The target was a bacterial phytanoyl-CoA dioxygenase family protein.

Target sequence: MIKPGGEESKETNWHQDAPYWPMEQIGALSAWIAVDDVAIENGCVQFIPGSHKYGRLDPVALGTEGASVLKDIEGTDIANNIDPVIIEMEAGGLTFHHGCTFHYASSNRTEKPRRALAIIYIPDYITYNGRWDAGGAEDLELGKPFTGPRHPILATG

Starting minibinder: MKFELQDGILELDKDGKLTLKSKEEKSDEEKKMILEGILMFSQYDFEVISSSKKEIRVKLVLK

Predicted structure:
């Protein structure tokens, strides 16, 4: 994820990652890695703890004004009492979140681009659902686990 | 920053360069395929800086 500097930068509104992934089941984790220093001023990530318990909801049309996963939980205590955890990190810092966790990133109000890398940890019970048009799915077979030369087994600490 | 793999280590440095260090010798193609999978869901592609029997070092570039 990169956020350009200056007036052109926009927020990434509240959403889950899992609805966008080509996975039949839930449980994959995102390792979010700061390539540059991240702070509120340049679009650090914010999380709503416990929000993964709503499971995988419909994907949010990011880039559409007002689009937010919070609309799917209107009237709940979480939607009425948003208390996000704000994650500021030095470059090389890392945070993990469940693919169903609600998260947000403010606009980058500085003049420098902000870079982040997401690496996805996919449990072995998750199967490919065939809905991926970008590269990387060359070894994958519909209804089968994420295996093959592009999908090494990662050790989790 | 280091990530442990079953058969090696993935490191990201402060310059945004990514290094895969494997426990066993791997061809350039095998090492590149591992990186393609790791970056599958990201905005990044990569350009190889150096490669040896047990290591490949790359620069992250936008797709």
């Amino acid at each position: 994820m990169i956020k350009p500097g200056g007036e052109e930068s926009k927020e990434t509104n509240w959403h889950q990652d899992a609805p966008y992934w080509p996975m039949e089941q839930i449980g994959a984790l995102s390792a979010w890695i700061a390539v540059d220093d991240v702070a509120i001023e340049n679009g650090c990530v914010q999380f709503i703890p416990g929000s993964h318990k709503y499971g995988r909801l419909d994907p949010v049309a990011l880039g559409t004004e007002g689009a937010s996963v919070l609309k799917d939980i209107e009237g709940t205590d979480i939607a009425n009492n948003i208390d996000p955890v704000i994650i500021e990190m030095e470059a090389g810092g890392l945070t993990f979140h469940h693919g169903c966790t609600f998260h947000y990133a403010s606009s980058n109000r500085t003049e420098k681009p902000r870079r982040a890398l997401a690496i996805i940890y996919i449990p072995d019970y998750i199967t490919y659902n065939g809905r991926w048009d970008a590269g990387g799915a060359e070894d994958l077979e519909l209804g089968k686990p994420f295996t093959g030369p592009r999908h090494p087994i990662l050790a989790t600490g | 920053m280091k990530f442990e793999l079953q058969d090696g280590i993935l490191e990201l440095d402060k310059d945004g360069k990514l290094t895969l260090k494997s426990k066993e010798e791997k061809s350039d193609e095998e090492k590149k395929m591992i990186l393609e999978g790791i970056l599958m869901f990201s905005q990044y592609d990569f350009e190889v800086i150096s490669s040896s029997k047990k290591e490949i070092r790359v620069k992250l570039v936008l797709k």

All structures and binding effects described here are computed predictions, plausible but never measured.

## Mutant 1: p.Phe3Ile

The binder mutation p.Phe3Ile improved predicted binding. In the binder's first strand, Phe3 had rested against target Ala31, Ile33, Leu94 and Ile119, whereas isoleucine only grazed target Ile33, Ile119, Tyr121 and Leu154. Binder Ile38 gained contact with target Pro152, so the smaller hydrophobic side chain may have let the binder settle better. This mutant became the current lead.

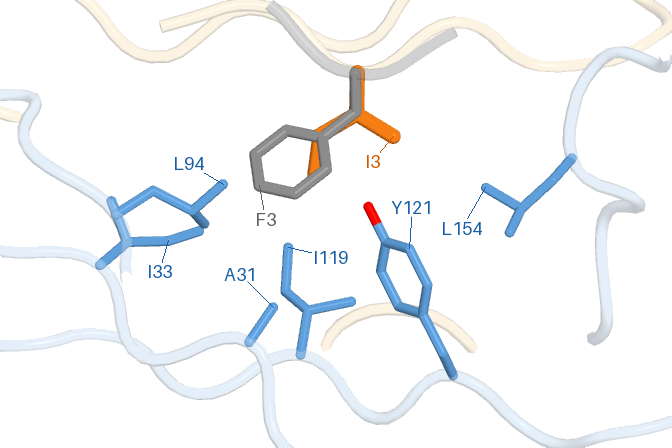
The p.Phe3Ile site, with the old side chain gray, the new one orange, and target residues including Ile33, Leu94 and Ile119 blue. Dashes in these pictures mark polar contacts in a single prediction; the text goes by what most predictions agree on, which may be fewer bonds.

## Mutant 2: p.Gln6Lys/p.Met33Glu/p.Ile34Arg

Predicted binding was much weaker with p.Gln6Lys/p.Met33Glu/p.Ile34Arg than in the current lead. Binder positions 4 and 6 lost their backbone hydrogen bonds to target Ala155 and Ile153. Binder Arg34 bonded to the backbone of target His151, but positions 5, 34 and 38 all lost their packing against target Pro152. Loosening this stretch probably hurt, though no single mutation could be blamed.

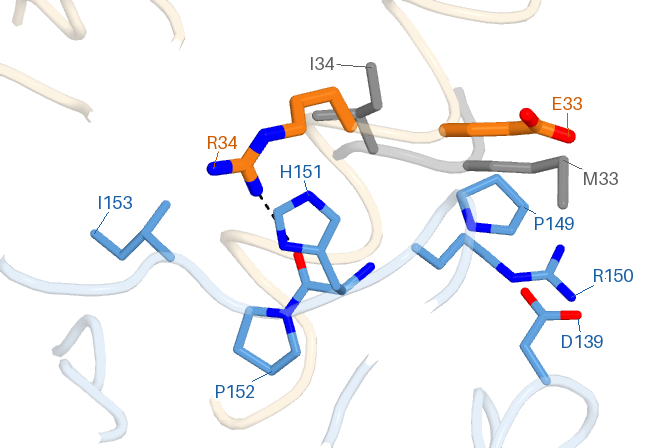
Mutations p.Met33Glu/p.Ile34Arg beside target Pro149, Arg150, His151 and Pro152.

## Mutant 3: p.Ile3Val/p.Lys14Leu/p.Glu36Phe

Combining p.Ile3Val/p.Lys14Leu/p.Glu36Phe sharply reduced predicted binding. The binder's shorter Val3 no longer reached target Ile33 or Ile119, and its Phe36 could not keep the salt bridge to target Arg150. New contacts from binder Leu14 and Leu12 to target Ala91 and Ile33, respectively, apparently did not compensate.

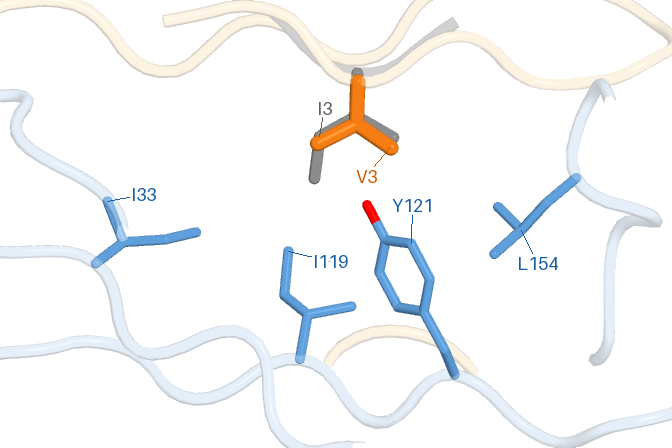
Mutation p.Ile3Val among target Ile33, Ile119, Tyr121 and Leu154.

## Mutant 4: p.Leu5Tyr/p.Gln6Glu/p.Met33Gln

With p.Leu5Tyr/p.Gln6Glu/p.Met33Gln, predicted binding was stronger, and all three mutations were carried forward. Binder Tyr5 kept leucine's contact with target Pro152 and added Leu154. Binder Glu6 retained the backbone hydrogen bond to target Ile153 and also met Pro152, while binder Gln33 lay against target Pro149 and Arg150 as methionine had. Elsewhere, binder Leu18 reached target Leu117, and binder Ile38 left Pro152. Broader coverage by the binder's loop was a plausible cause, but the mutations were not tested separately.

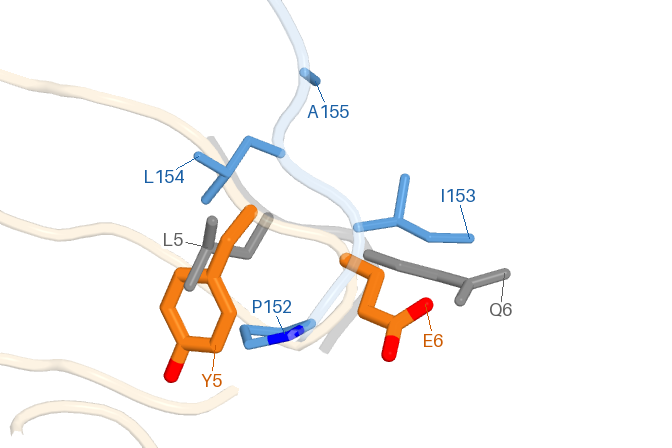
Mutations p.Leu5Tyr/p.Gln6Glu along target Pro152 to Ala155.

## Mutant 5: p.Ser42Arg

The helix mutation p.Ser42Arg made predicted binding far weaker. Serine had sat lightly against target Leu117 and Ala118, while arginine met target Ala134 instead. Despite some new contacts, binder Met40 lost target Gly136 and Ala137, and binder Phe41 lost target Met23. The long, charged side chain seemed to disturb how its neighbours were seated.

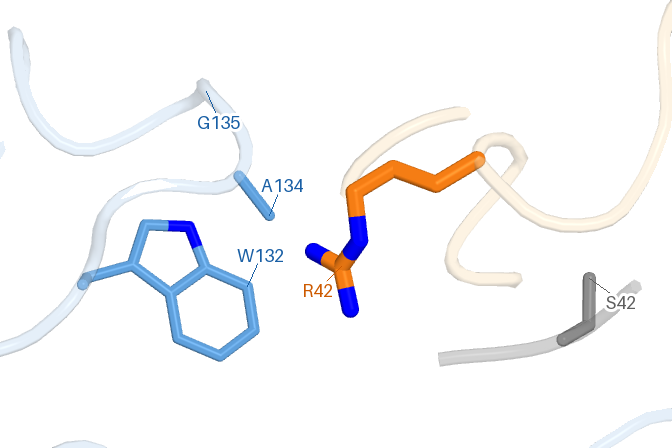
Mutation p.Ser42Arg near target Trp132, Ala134 and Gly135, with the old binder overlaid on the new pose.

## Mutant 6: p.Glu6Asn/p.Gly37Ala

Predicted binding was greatly reduced by p.Glu6Asn/p.Gly37Ala. Binder Asn6 still hydrogen-bonded to target Ile153 but lost Pro152. In the binder's helix, Ala37 pressed against target Arg150 and His151, where glycine had only brushed Arg150. Binder Gln33 and Leu18 lost target Pro149 and Leu117, respectively. The added methyl group may have crowded the helix, though its effect was not isolated.

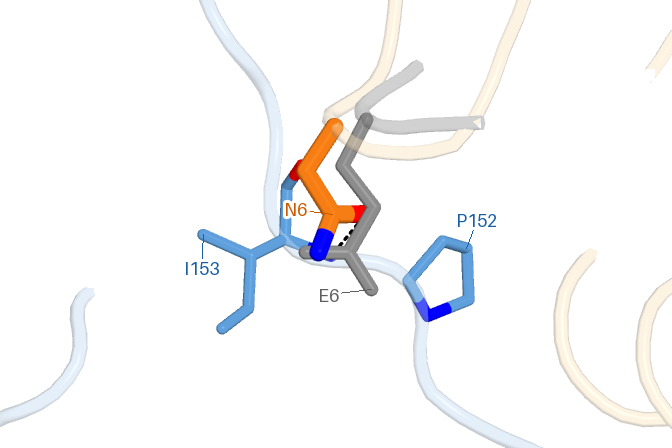
Mutation p.Glu6Asn beside target Pro152 and Ile153.

## Mutant 7: p.Ile3Trp

The p.Ile3Trp mutant had much weaker predicted binding. In the current lead, Ile3 lay against target Leu94; tryptophan met target Ile33 and Ile119 instead. Binder Leu12 and Leu18 lost their respective contacts with target Val35 and Leu117, suggesting that the bulky ring displaced the binder's other strands.

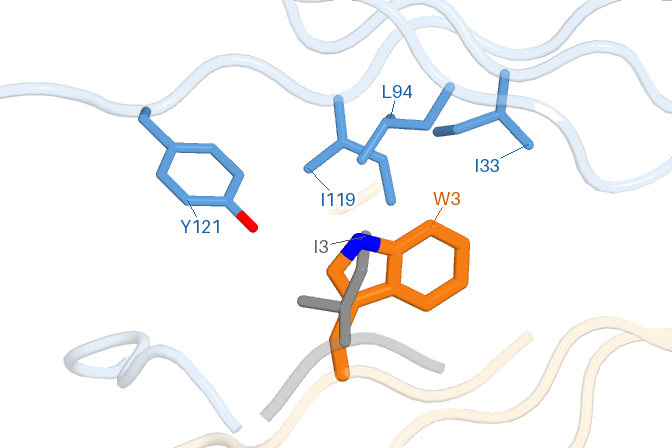
Mutation p.Ile3Trp among target Ile33, Leu94, Ile119 and Tyr121.

## Mutant 8: p.Tyr5Phe/p.Glu36Lys

Together, p.Tyr5Phe/p.Glu36Lys reduced predicted binding. Binder Phe5 kept tyrosine's contacts with target Pro152 and Leu154 and added Ile153. Binder Lys36, however, put a positive charge beside target Arg150 in place of a salt bridge. Repulsion was the likelier explanation, although neither mutation was tried alone.

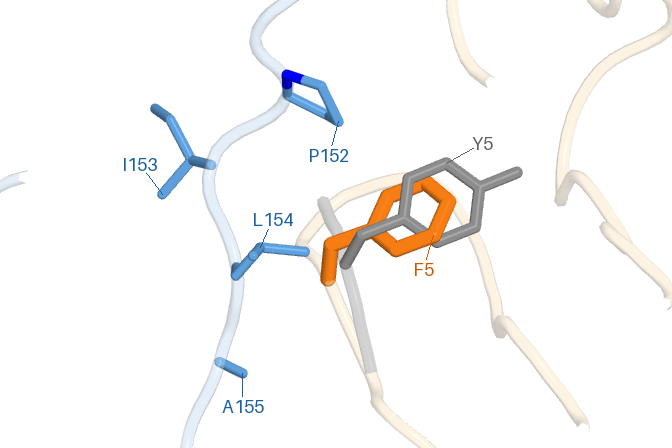
Mutation p.Tyr5Phe along target Pro152 to Ala155.

## Mutant 9: p.Ile3His

After p.Ile3His, predicted binding was far weaker. Histidine exchanged isoleucine's contact with target Leu94 for hydrogen bonds to target Tyr121 and the Ala155 backbone. Meanwhile, binder Glu4 lost its own backbone bond to Ala155, and binder Tyr5 and Glu6 left target Pro152. A polar ring appeared ill suited to this mostly hydrophobic patch, even with bonding partners available.

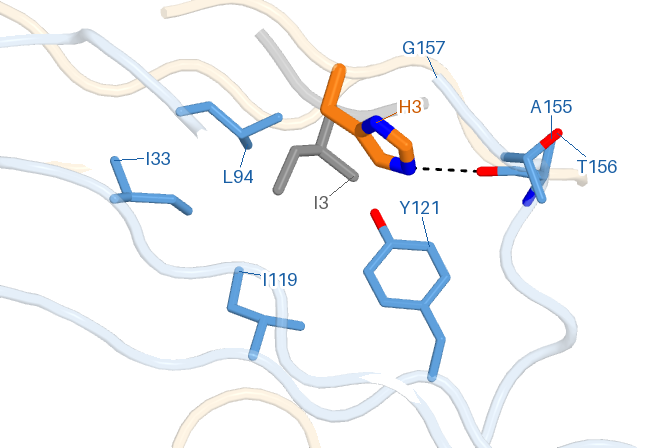
Mutation p.Ile3His with target Leu94, Tyr121 and Ala155.

## Mutant 10: p.Glu6Phe

Introducing p.Glu6Phe weakened predicted binding. Phenylalanine preserved the packing and backbone hydrogen bond with target Ile153 but gave up Pro152, and binder Leu18 lost target Leu117. The same losses had accompanied asparagine here, suggesting that glutamate helped position the loop.

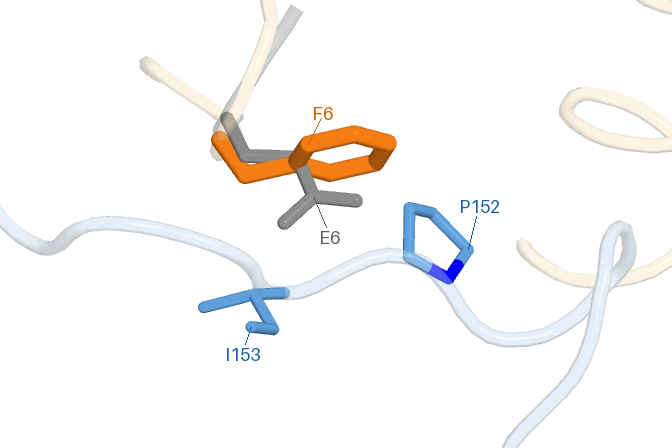
Mutation p.Glu6Phe next to target Pro152 and Ile153.

## Mutant 11: p.Phe41Trp/p.Lys63Arg

Predicted binding improved with p.Phe41Trp/p.Lys63Arg, and this mutant became the current lead. Binder Trp41 kept phenylalanine's contacts with target Trp21, Pro22, Met23, Ile120, Ile122 and Trp132, and its larger ring also reached Phe146. The binder's terminal Arg63 hydrogen-bonded to the backbone of target Ala134, whereas lysine had lacked a stable partner. Binder Ser42 and Tyr44 gained bonds to the target backbone, while binder Gln43 lost its own. A fuller hydrophobic pocket, the new bonds or both could have accounted for the gain.

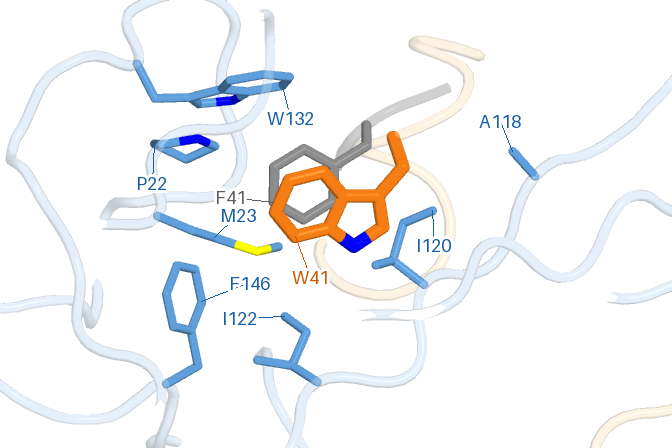
Mutation p.Phe41Trp among target Pro22, Met23, Ile120, Ile122, Trp132 and Phe146.

## Mutant 12: p.Leu39Pro

The mutation p.Leu39Pro greatly reduced predicted binding. Leucine had made only slight contact with target Leu117, but the mutant could not be placed reliably on the target, so its contacts were unknown. Proline lacks a backbone amide hydrogen and probably disrupted the binder's helix.

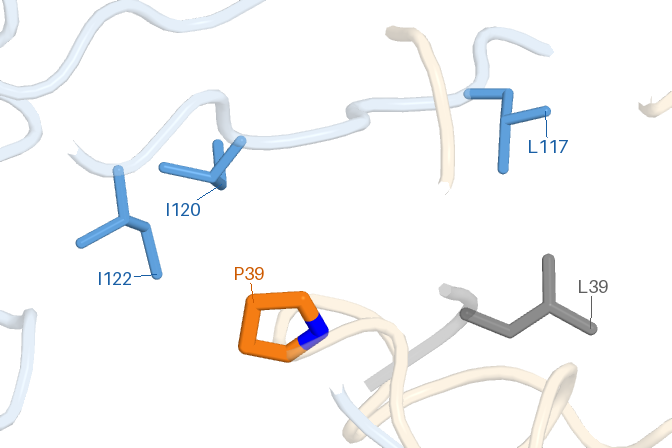
Mutation p.Leu39Pro overlaid on the earlier design's pose, with target Leu117, Ile120 and Ile122.

## Mutant 13: p.Ile3Thr

Much weaker predicted binding followed p.Ile3Thr. Threonine hydrogen-bonded to target Tyr121, replacing isoleucine's light contacts with target Ile33, Leu94, Ile119 and Tyr121, and binder Leu18 lost target Leu117. As with histidine, a polar bond seemed a poor substitute for hydrophobic coverage.

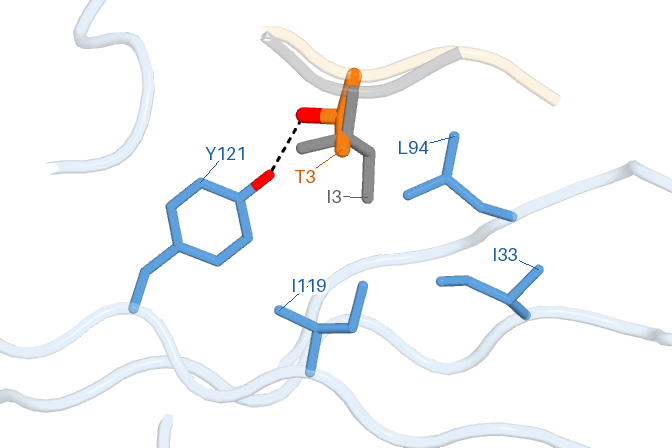
Mutation p.Ile3Thr among target Ile33, Leu94, Ile119 and Tyr121.

## Mutant 14: p.Glu4Lys

Predicted binding was essentially unchanged by p.Glu4Lys, which was not kept. Both residues lay against target Ala155 and hydrogen-bonded to it backbone to backbone. That bond needs no particular side chain, which probably explained why reversing the charge mattered so little.

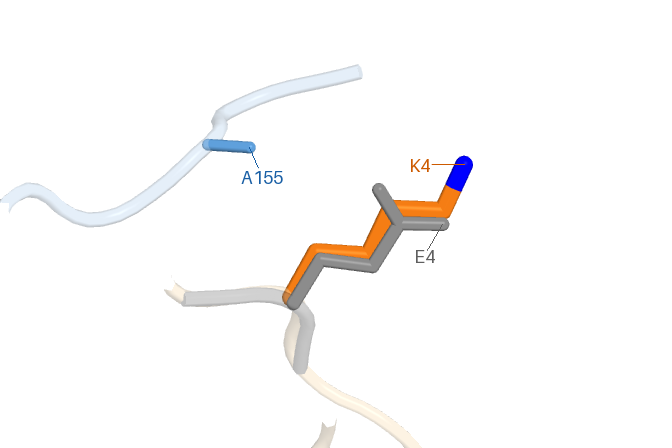
Mutation p.Glu4Lys beside target Ala155.

## Mutant 15: p.Ile38Leu

The p.Ile38Leu mutant showed stronger predicted binding and became the current lead. This helix residue switched from target Ile119 to Leu154. Binder Ile3 now sat against target Ile119 and binder Leu39 against target Leu117, although binder Glu6 lost an additional hydrogen bond to target Ile153. Moving the side chain's branch point apparently let these hydrophobic residues fit together better.

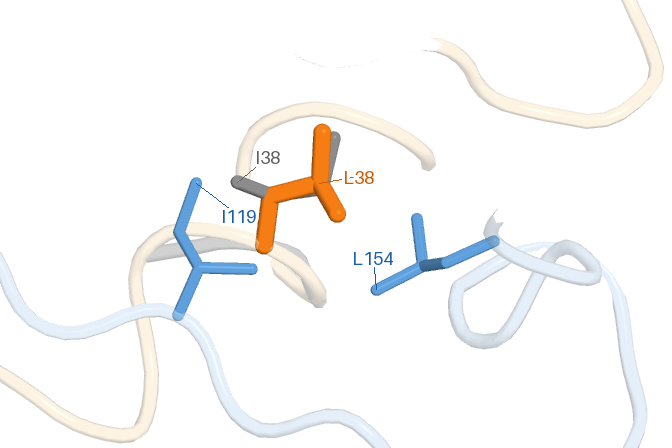
Mutation p.Ile38Leu with target Ile119 and Leu154.

## Mutant 16: p.Glu36Gly/p.Met40Glu

With p.Glu36Gly/p.Met40Glu, predicted binding was reduced. The salt bridge to target Arg150 passed from binder position 36 to Glu40, and Gly36 bonded to Arg150 through its backbone. Glu40 kept methionine's contact with target Trp132 but lost Gly136. Binder Gln33, Trp41 and Arg63 also lost target Pro149, Phe146 and Ala134, respectively. The relocated bridge seemingly did not offset these losses, and glycine may also have loosened the helix.

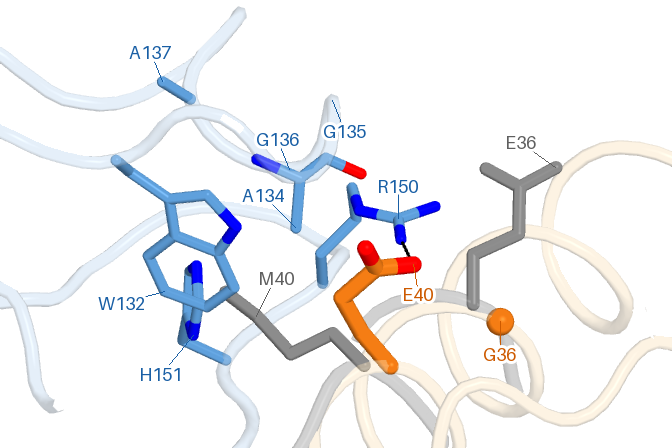
Mutations p.Glu36Gly/p.Met40Glu near target Trp132, Gly136 and Arg150.

## The best design and what the predictions favored

Mutant 15 was the best design, with far stronger predicted binding than the start. It carried p.Phe3Ile/p.Leu5Tyr/p.Gln6Glu/p.Met33Gln/p.Ile38Leu/p.Phe41Trp/p.Lys63Arg, and its interface was modelled with confidence.

Final sequence: MKIEYEDGILELDKDGKLTLKSKEEKSDEEKKQILEGLLMWSQYDFEVISSSKKEIRVKLVLR

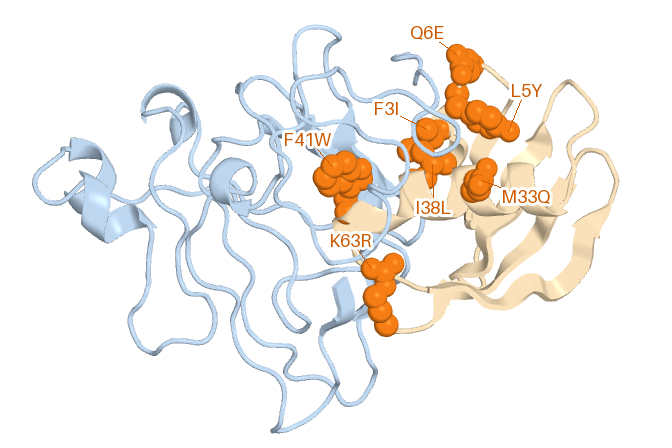
The whole final complex, with the target pale blue, the binder pale orange, and side chains that differ from the start as orange spheres.

The predictions favored medium-sized aliphatic side chains against target Leu94, Ile119 and Leu154: isoleucine at binder position 3 and leucine at 38, each supported by a single mutation. Mutants with several mutations supported a large aromatic at binder position 41, in the pocket lined by target Trp21, Trp132 and Phe146, and an acidic residue at 36, opposite target Arg150. They also supported binder Tyr5 and Glu6 against target Pro152. Binder positions 4 and 6 paired through their backbones with target Ala155 and Ile153, and position 4 tolerated either charge.

The predictions disfavored bulky aromatic or polar residues at binder position 3, phenylalanine at 6, proline at 39 and arginine in place of the small Ser42. Less certainly, they argued against placing a positive charge at binder position 36 or enlarging the neighbouring Gly37.